Student: The target is the bacillithiol system protein YtxJ: MSYPLNWKSLDTIEEFDRLVETSRDKPALIFKHRPSSPESTHALQTLEADWSISPENLDLYMVDVMKDKDVAEAVTDMAGVINEYPQVLLFADGVTMYDESREMISVKKIKLALKIINRTFKWMETRV

The starting antibody Fv is: VH: QVQLQESGPGLVKPSETLSLTCTVSGFSLSSHPLHWVRQAPGKGLEWLGVIFGDDRAAYNTPFTSRLTISVDTSKNQFSLKLSSVTAADTAVYYCARWNTLPFDHWGQGTLVTVSS VL: EIVLTQSPDFQSVTPKEKVTITCRASQSEKELRHWYQQKPDQSPKLLIKHDDDLLSGIPSRFSGSGSGTDFTLTINSLEAEDAATYYCQQYFSGEITFGQGTKLEIK

Folding the sequences together gives this model.
Amino acid sequence: MSYPLNWKSLDTIEEFDRLVETSRDKPALIFKHRPSSPESTHALQTLEADWSISPENLDLYMVDVMKDKDVAEAVTDMAGVINEYPQVLLFADGVTMYDESREMISVKKIKLALKIINRTFKWMETRV
Amino acid sequence: QVQLQESGPGLVKPSETLSLTCTVSGFSLSSHPLHWVRQAPGKGLEWLGVIFGDDRAAYNTPFTSRLTISVDTSKNQFSLKLSSVTAADTAVYYCARWNTLPFDHWGQGTLVTVSS
Amino acid sequence: EIVLTQSPDFQSVTPKEKVTITCRASQSEKELRHWYQQKPDQSPKLLIKHDDDLLSGIPSRFSGSGSGTDFTLTINSLEAEDAATYYCQQYFSGEITFGQGTKLEIK
């Protein structure tokens, strides 16, 4: 099933901080995009062509890593990930739950990460 | 670069509390779920529990009555306390980072011996 | 309770042989299963994630697969440096469970 994609720009560190907080209610995906890179554009196009995740289940954000370097660095520093472009990061419940880079980015892996996230939170509810 | 390092006493007397600390660097302590795993000498790996950066913790069923995992975000540390130890708790204790993938980063481990 | 049973527990092998280690779960979810290598006096090292996704830097002689509640690690042409203990691991219903380990030694 294909769903329309609605990317929100992540332009400021304050917006990133809010993204992390709102991830406590609904998971958020950040796509770190380098628009001048053919590789980054191809990864985005492939993601969009294969997309099958309902907007009810995931909020979508994009960082232009050339325009908003400070935001891209803040995301990388928080998550402790290798700084790569393109790169996706998945936030849930105020934490980084998944990251993937370059040719390894896929809708299948993002859906798997969301499944794990949902089961982890359900498990946590039962083990208080 | 991501690093995890266990520290604590190598010897604990029976019936006392085993207490360990894991110091992390290269990432925010609150940004990933953090785990303790142990390995008795000559034996396999045993998962103990997990903590999230907001102090929510969950424990493997055999340990729910004896194990506490906690965080100190100001020191980039998380800790393990295991009460009422016996010789069966002698093991190498590892801290490890989880990222919906399996454990992608491990500490080098610290041996804790429970002996009189 | 989820139990992971590895087979074999131990194997003495000749270099260049193909080795298959099987992990059987009492209950399992495909793609939530992983393999680790542990050499003496070292921390476990992740080899394969999500049944068959080989980590960067791991030699291509390692591969993984899964079917139902069984999943396998294959070493297609064993090298001396592959002597180690191998663990399967899964995540199922919030439980993280390891297999008992398979020790490989070189003849």
């Amino acid at each position: 099933m294909s769903y329309p994609l609605n990317w929100k720009s992540l332009d400021t560190i304050e917006e990133f901080d809010r993204l992390v907080e709102t991830s406590r209610d609904k998971p958020a995906l950040i796509f770190k995009h380098r628009p001048s890179s053919p590789e980054s554009t191809h990864a985005l196009q492939t993601l969009e062509a294969d997309w099958s995740i309902s907007p009810e289940n995931l909020d979508l954000y994009m960082v232009d890593v050339m325009k908003d370097k400070d935001v891209a660095e803040a995301v990388t520093d928080m998550a402790g990930v290798i700084n790569e472009y393109p790169q996706v990061l998945l936030f849930a419940d105020g934490v980084t739950m998944y990251d993937e880079s370059r040719e390894m980015i896929s809708v299948k892996k993002i859906k798997l990460a969301l499944k794990i996230i949902n089961r982890t939170f359900k498990w946590m509810e039962t083990r208080v | 670069q991501v690093q995890l390092q266990e520290s604590g006493p190598g010897l604990v007397k029976p019936s006392e509390t085993l207490s360990l600390t894991c110091t992390v660097s290269g990432f925010s302590l609150s940004s990933h779920p953090l785990h303790w795993v142990r390995q008795a000498p000559g034996k396999g790996l045993e998962w103990l529990g997990v903590i999230f950066g907001d102090d929510r913790a969950a424990y493997n069923t055999p340990f729910t009555s004896r194990l506490t995992i906690s965080v100190d975000t100001s020191k980039n540390q998380f800790s393990l306390k295991l009460s009422s130890v016996t010789a069966a708790d002698t093991a190498v204790y590892y801290c490890a980072r989880w990222n919906t993938l399996p454990f992608d980063h491990w500490g080098q481990g610290t041996l804790v011996t429970v002996s009189s | 309770e989820i139990v992971l049973t590895q087979s074999p527990d131990f194997q003495s092998v000749t270099p260049k042989e193909k080795v298959t280690i099987t992990c059987r779960a009492s209950q399992s979810e495909k793609e939530l299963r992983h393999w680790y290598q542990q050499k003496p006096d070292q921390s476990p090292k992740l080899l394969i994630k999500h049944d068959d996704d080989l980590l960067s830097g791991i030699p291509s002689r390692f591969s993984g697969s899964g079917s139902g509640t069984d999943f396998t690690l294959t070493i297609n042409s064993l090298e001396a440096e592959d002597a180690a203990t191998y663990y399967c691991q899964q995540y199922f219903s919030g439980e993280i469970t390891f297999g008992q380990g398979t020790k490989l030694e070189i003849k």

Tutor: All structures and outcomes here are computed predictions, with nothing measured.

Student: Numbering each chain sequentially, does HC Arg56His + LC Asp53Leu improve on the starting design?

Tutor: No, predicted binding declines. HC Arg56 and LC Asp53 form salt bridges with target Asp93 and Lys109, respectively. The histidine instead rests against target Met124, and the leucine against Met104 and Lys109, which apparently fails to repay the lost charge pairing.

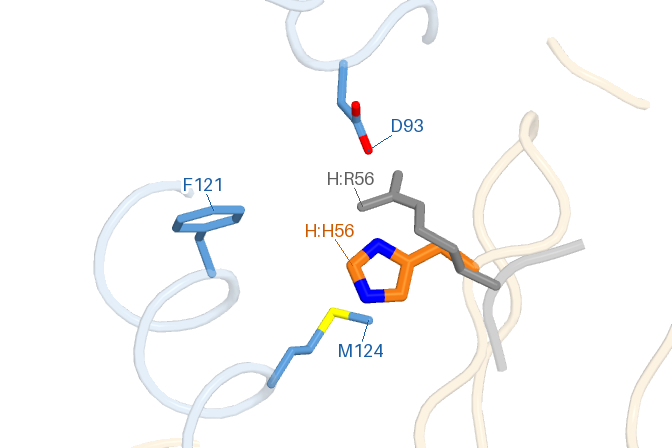
HC Arg56His with target Asp93, Phe121 and Met124 (old side chain gray, new orange, target blue). In every panel, a dashed line is a polar contact in that particular model; only those that persist from model to model count as bonds in the text.

Student: What's the outcome of HC Thr100Ser + LC Lys30Asp?

Tutor: A large predicted improvement, making this the current lead. The binder shifts, and HC residue 100 trades hydrogen bonds with target Met97 for ones with Asp99. LC Lys30 has no stable partner, whereas aspartate pairs with target Lys115 and hydrogen-bonds to Arg119 through its backbone. An acid plausibly suits that basic patch, though neither substitution is tested alone.

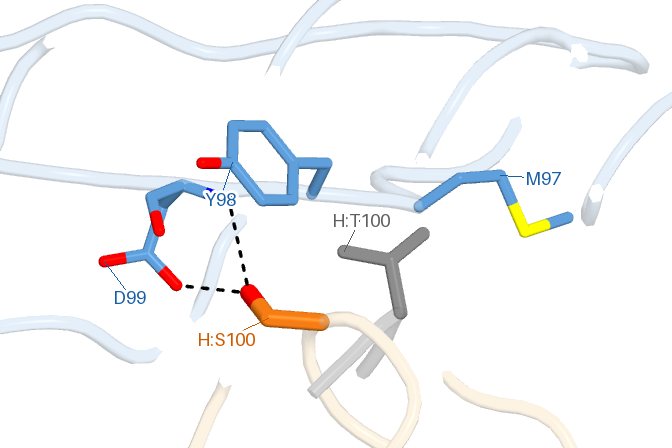
HC Thr100Ser with target Met97, Tyr98 and Asp99, the old binder overlaid on the new pose.

Student: Does LC Asp52Ile + LC Glu95Gln bind more tightly than the current lead?

Tutor: No, modelled binding is far weaker. LC residue 52 loses its salt bridge to target Lys109, and LC residue 95 its bridge to Arg127. LC Asp30's pairing with target Lys115 also breaks, and these losses probably add up.

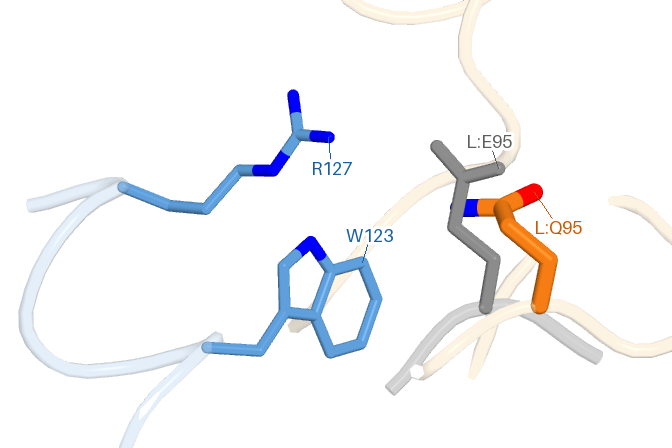
LC Glu95Gln with target Trp123 and Arg127.

Student: How does HC His32Phe + LC Asp52Thr look?

Tutor: Poor; predicted binding deteriorates. Phenylalanine touches target Ala79 and Gly80 but cannot reproduce histidine's hydrogen bond to the Ala79 backbone. Threonine reduces the salt bridge with target Lys109 to a hydrogen bond. Either change could matter.

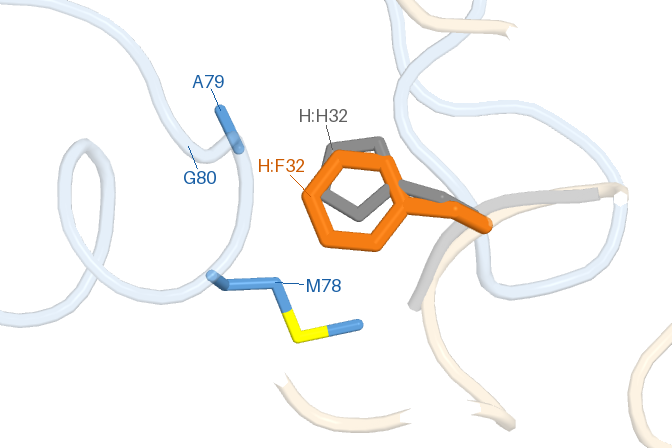
HC His32Phe with target Met78, Ala79 and Gly80.

Student: Does HC Phe52Met + HC Ser100Gly + LC Asp53Asn improve binding?

Tutor: No, predicted binding is on a par, so the current lead stays. Methionine keeps phenylalanine's contact with target Met124. Glycine gives up serine's hydrogen bonds to target Asp99, while asparagine replaces a repulsion from target Glu100 with a hydrogen bond, perhaps compensating.

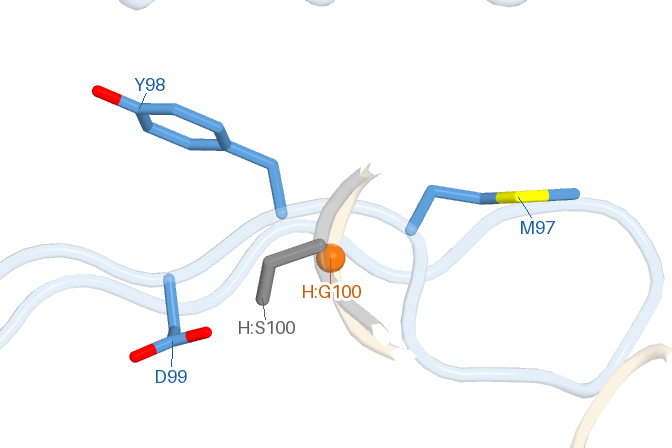
HC Ser100Gly with target Met97, Tyr98 and Asp99.

Student: What comes of LC Asp52Thr + LC Gly94Pro?

Tutor: A large reduction in predicted binding. Proline sits against target Trp123, which glycine only grazes, but HC Trp47 loses that ring. Salt bridges from LC residues 52 and 30 to target Lys109 and Lys115 also disappear, possibly outweighing the new contact.

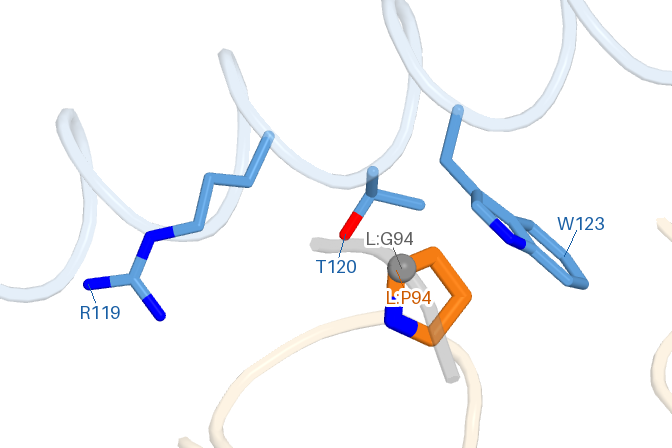
LC Gly94Pro with target Arg119, Thr120 and Trp123.

Student: Does HC Val50Tyr + HC Ser100Trp + LC Glu95Gln bind more tightly?

Tutor: No, it is predicted to bind far more weakly. HC residue 50 moves from target Met124 to Trp123. The bulky tryptophan reaches target Met97, Ile117 and Thr120 but forfeits serine's bonds to Asp99, and glutamine loses target Trp123 and Arg127. Added bulk seems a poor exchange for these interactions.

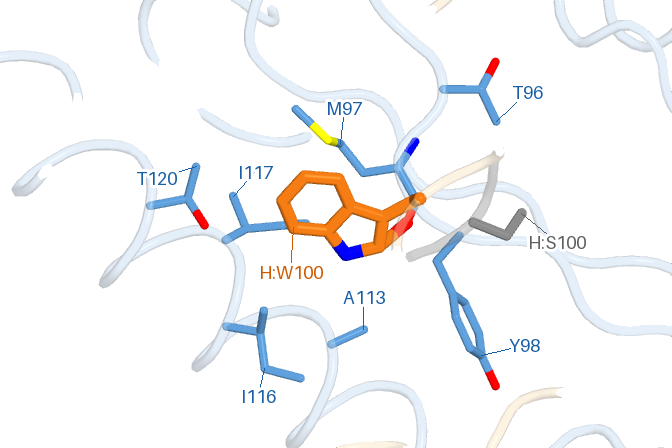
HC Ser100Trp with target residues including Met97, Ile117 and Thr120.

Student: How does LC Glu29Val + LC Glu31Ile look?

Tutor: Unremarkable, with predicted binding unchanged, so it isn't kept. Both glutamates give up salt bridges to target Arg119, and their replacements contribute little contact. LC Phe92 now leans on that arginine, so the bridges may be dispensable or compensated.

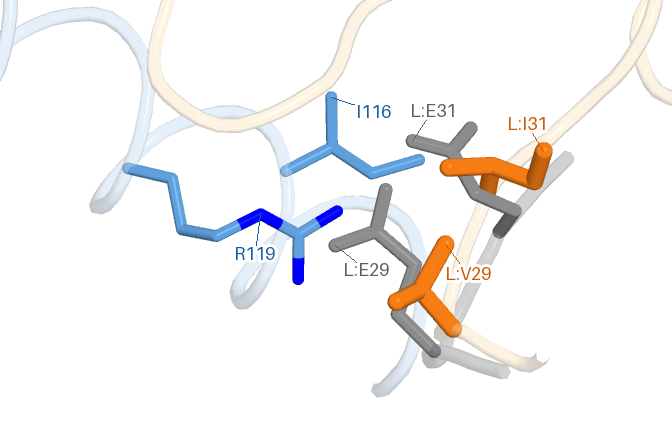
LC Glu29Val + LC Glu31Ile with target Ile116 and Arg119.

Student: Does LC Glu31Val + LC Leu32Phe + LC Asp53Thr improve on the current lead?

Tutor: Yes, predicted binding improves, and this becomes the current lead. Phenylalanine keeps leucine's contacts with target Tyr98, Leu112, Ala113 and Ile116 and extends to Lys109. Threonine hydrogen-bonds to target Glu100, where aspartate faces a like charge. Valine drops the salt bridge to target Arg119. Fuller packing and less repulsion may explain the gain, but this step cannot separate them.

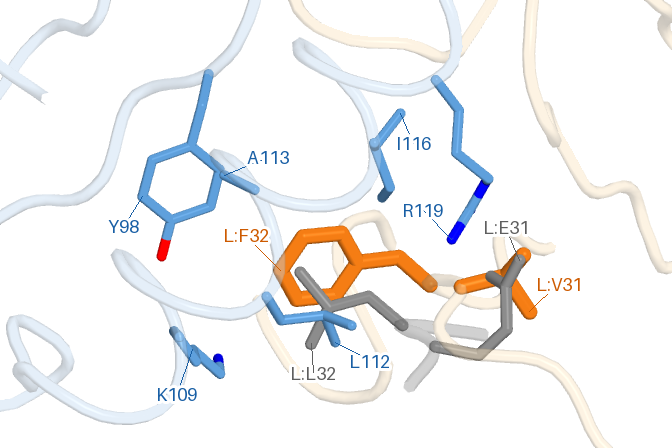
LC Glu31Val + LC Leu32Phe with target Tyr98, Lys109, Leu112, Ala113, Ile116 and Arg119.

Student: What's the outcome of HC Leu29Val + HC Ser31Asp + LC Leu55Glu?

Tutor: No meaningful shift is predicted, and the current lead stands. Aspartate lies against target Met78 as serine does, while the other positions have no lasting target contact before or after.

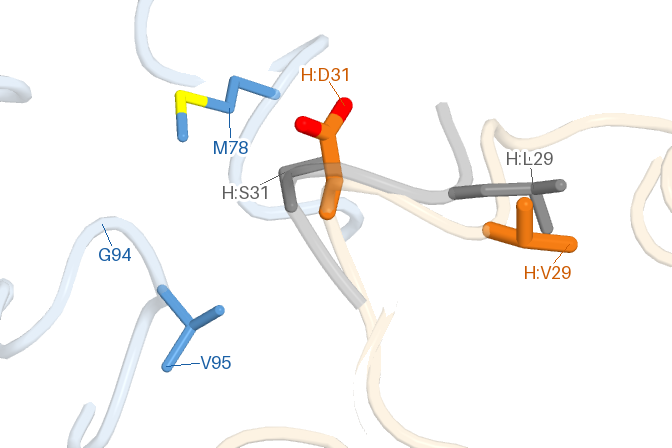
HC Leu29Val + HC Ser31Asp with target Met78, Gly94 and Val95.

Student: Does HC Trp98Val + LC Tyr91Asp bind more tightly?

Tutor: No, computed binding is weaker. The small valine loses tryptophan's contact with target Met97, which HC Leu101 also leaves. Aspartate still touches target Ile116 but lacks tyrosine's hydrogen bond to Thr120. Thinner coverage of this largely nonpolar surface is a plausible cause.

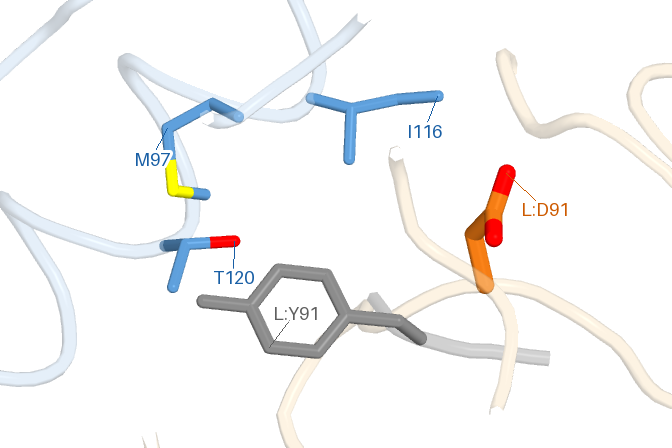
LC Tyr91Asp with target Met97, Ile116 and Thr120.

Student: How does HC Asp54Ser + LC Gly94Pro look?

Tutor: Predicted binding is unchanged, so neither is kept. HC residue 54 stays peripheral, and proline again adds contact with target Trp123. HC Arg56 swaps its salt bridge to target Asp93 for contacts with Trp123 and the Met124 backbone. Proline therefore seems tolerable in this setting.

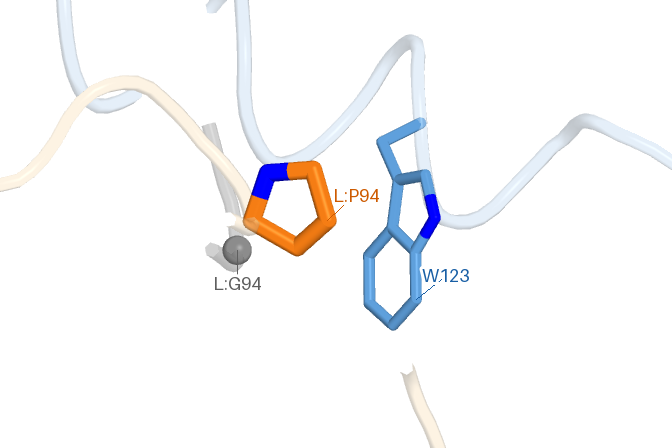
LC Gly94Pro with target Trp123.

Student: Does HC Ser30Lys + LC Asp30Glu + LC Phe32Tyr improve binding?

Tutor: No, predicted binding declines. Lysine, like serine, only brushes the target. Glutamate keeps the salt bridge to target Lys115 but loses Leu112, and tyrosine exchanges packing against target Lys109 for a hydrogen bond to its backbone. HC Leu101 also leaves target Met97, so looser packing may be responsible.

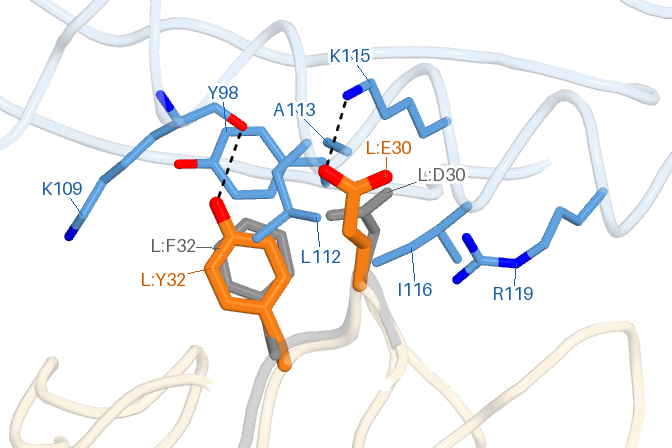
LC Asp30Glu + LC Phe32Tyr with target residues including Lys109, Leu112 and Lys115.

Student: Does LC Asp52Gln + LC Tyr91Gln bind more tightly?

Tutor: No, modelled binding is essentially unchanged. LC Gln91 preserves tyrosine's contact with target Ile116 and hydrogen bond to Thr120. LC Gln52 keeps target Met104 but loses the Lys109 salt bridge, suggesting that bridge isn't essential here.

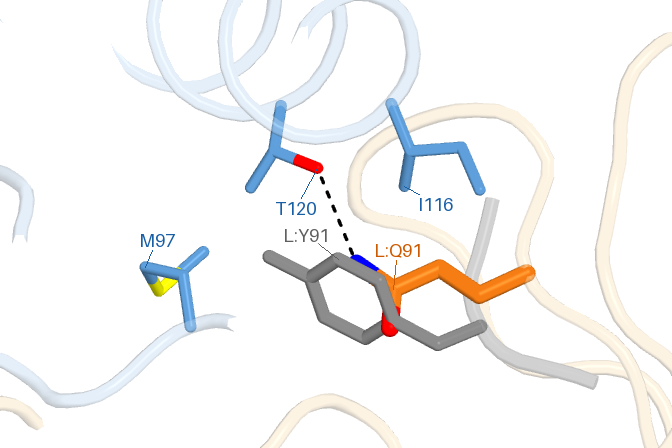
LC Tyr91Gln with target Met97, Ile116 and Thr120.

Student: Which design is best overall?

Tutor: The one carrying HC Thr100Ser + LC Lys30Asp + LC Glu31Val + LC Leu32Phe + LC Asp53Thr. It has a confidently modelled interface and is predicted to bind far better than the start: VH: QVQLQESGPGLVKPSETLSLTCTVSGFSLSSHPLHWVRQAPGKGLEWLGVIFGDDRAAYNTPFTSRLTISVDTSKNQFSLKLSSVTAADTAVYYCARWNSLPFDHWGQGTLVTVSS VL: EIVLTQSPDFQSVTPKEKVTITCRASQSEDVFRHWYQQKPDQSPKLLIKHDDTLLSGIPSRFSGSGSGTDFTLTINSLEAEDAATYYCQQYFSGEITFGQGTKLEIK

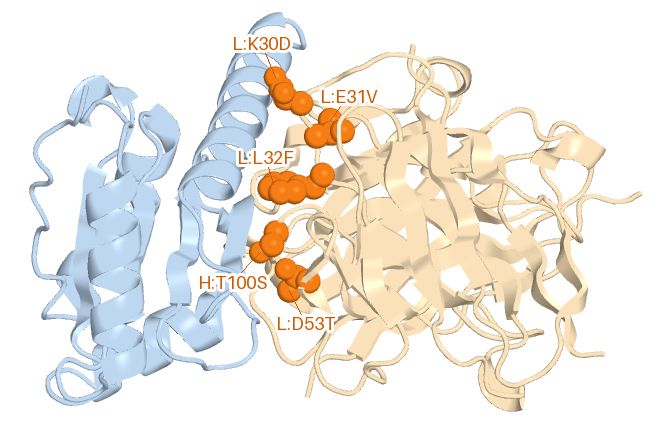
The final complex, with the target pale blue, the binder pale orange and substituted side chains as orange spheres.

Student: What does this target want from a binder?

Tutor: The predictions favor aspartate at LC 30 beside target Lys115, and phenylalanine at LC 32 against target Tyr98, Leu112 and Ile116. Small, neutral polar residues at HC 100 and LC 53 suit the acidic target Asp99 and Glu100. They also favor HC Trp98 and Leu101 covering target Met97, HC His32 bonding to the target backbone at Ala79, and tyrosine or glutamine at LC 91 reaching target Thr120.

They lean against tryptophan at HC 100, lengthening LC Asp30 and Phe32 together, and isoleucine or threonine at LC 52. Both steps with LC Glu95Gln also fare much worse, although that glutamate isn't among the final contacts. Because substitutions always come in groups, each preference remains an inference.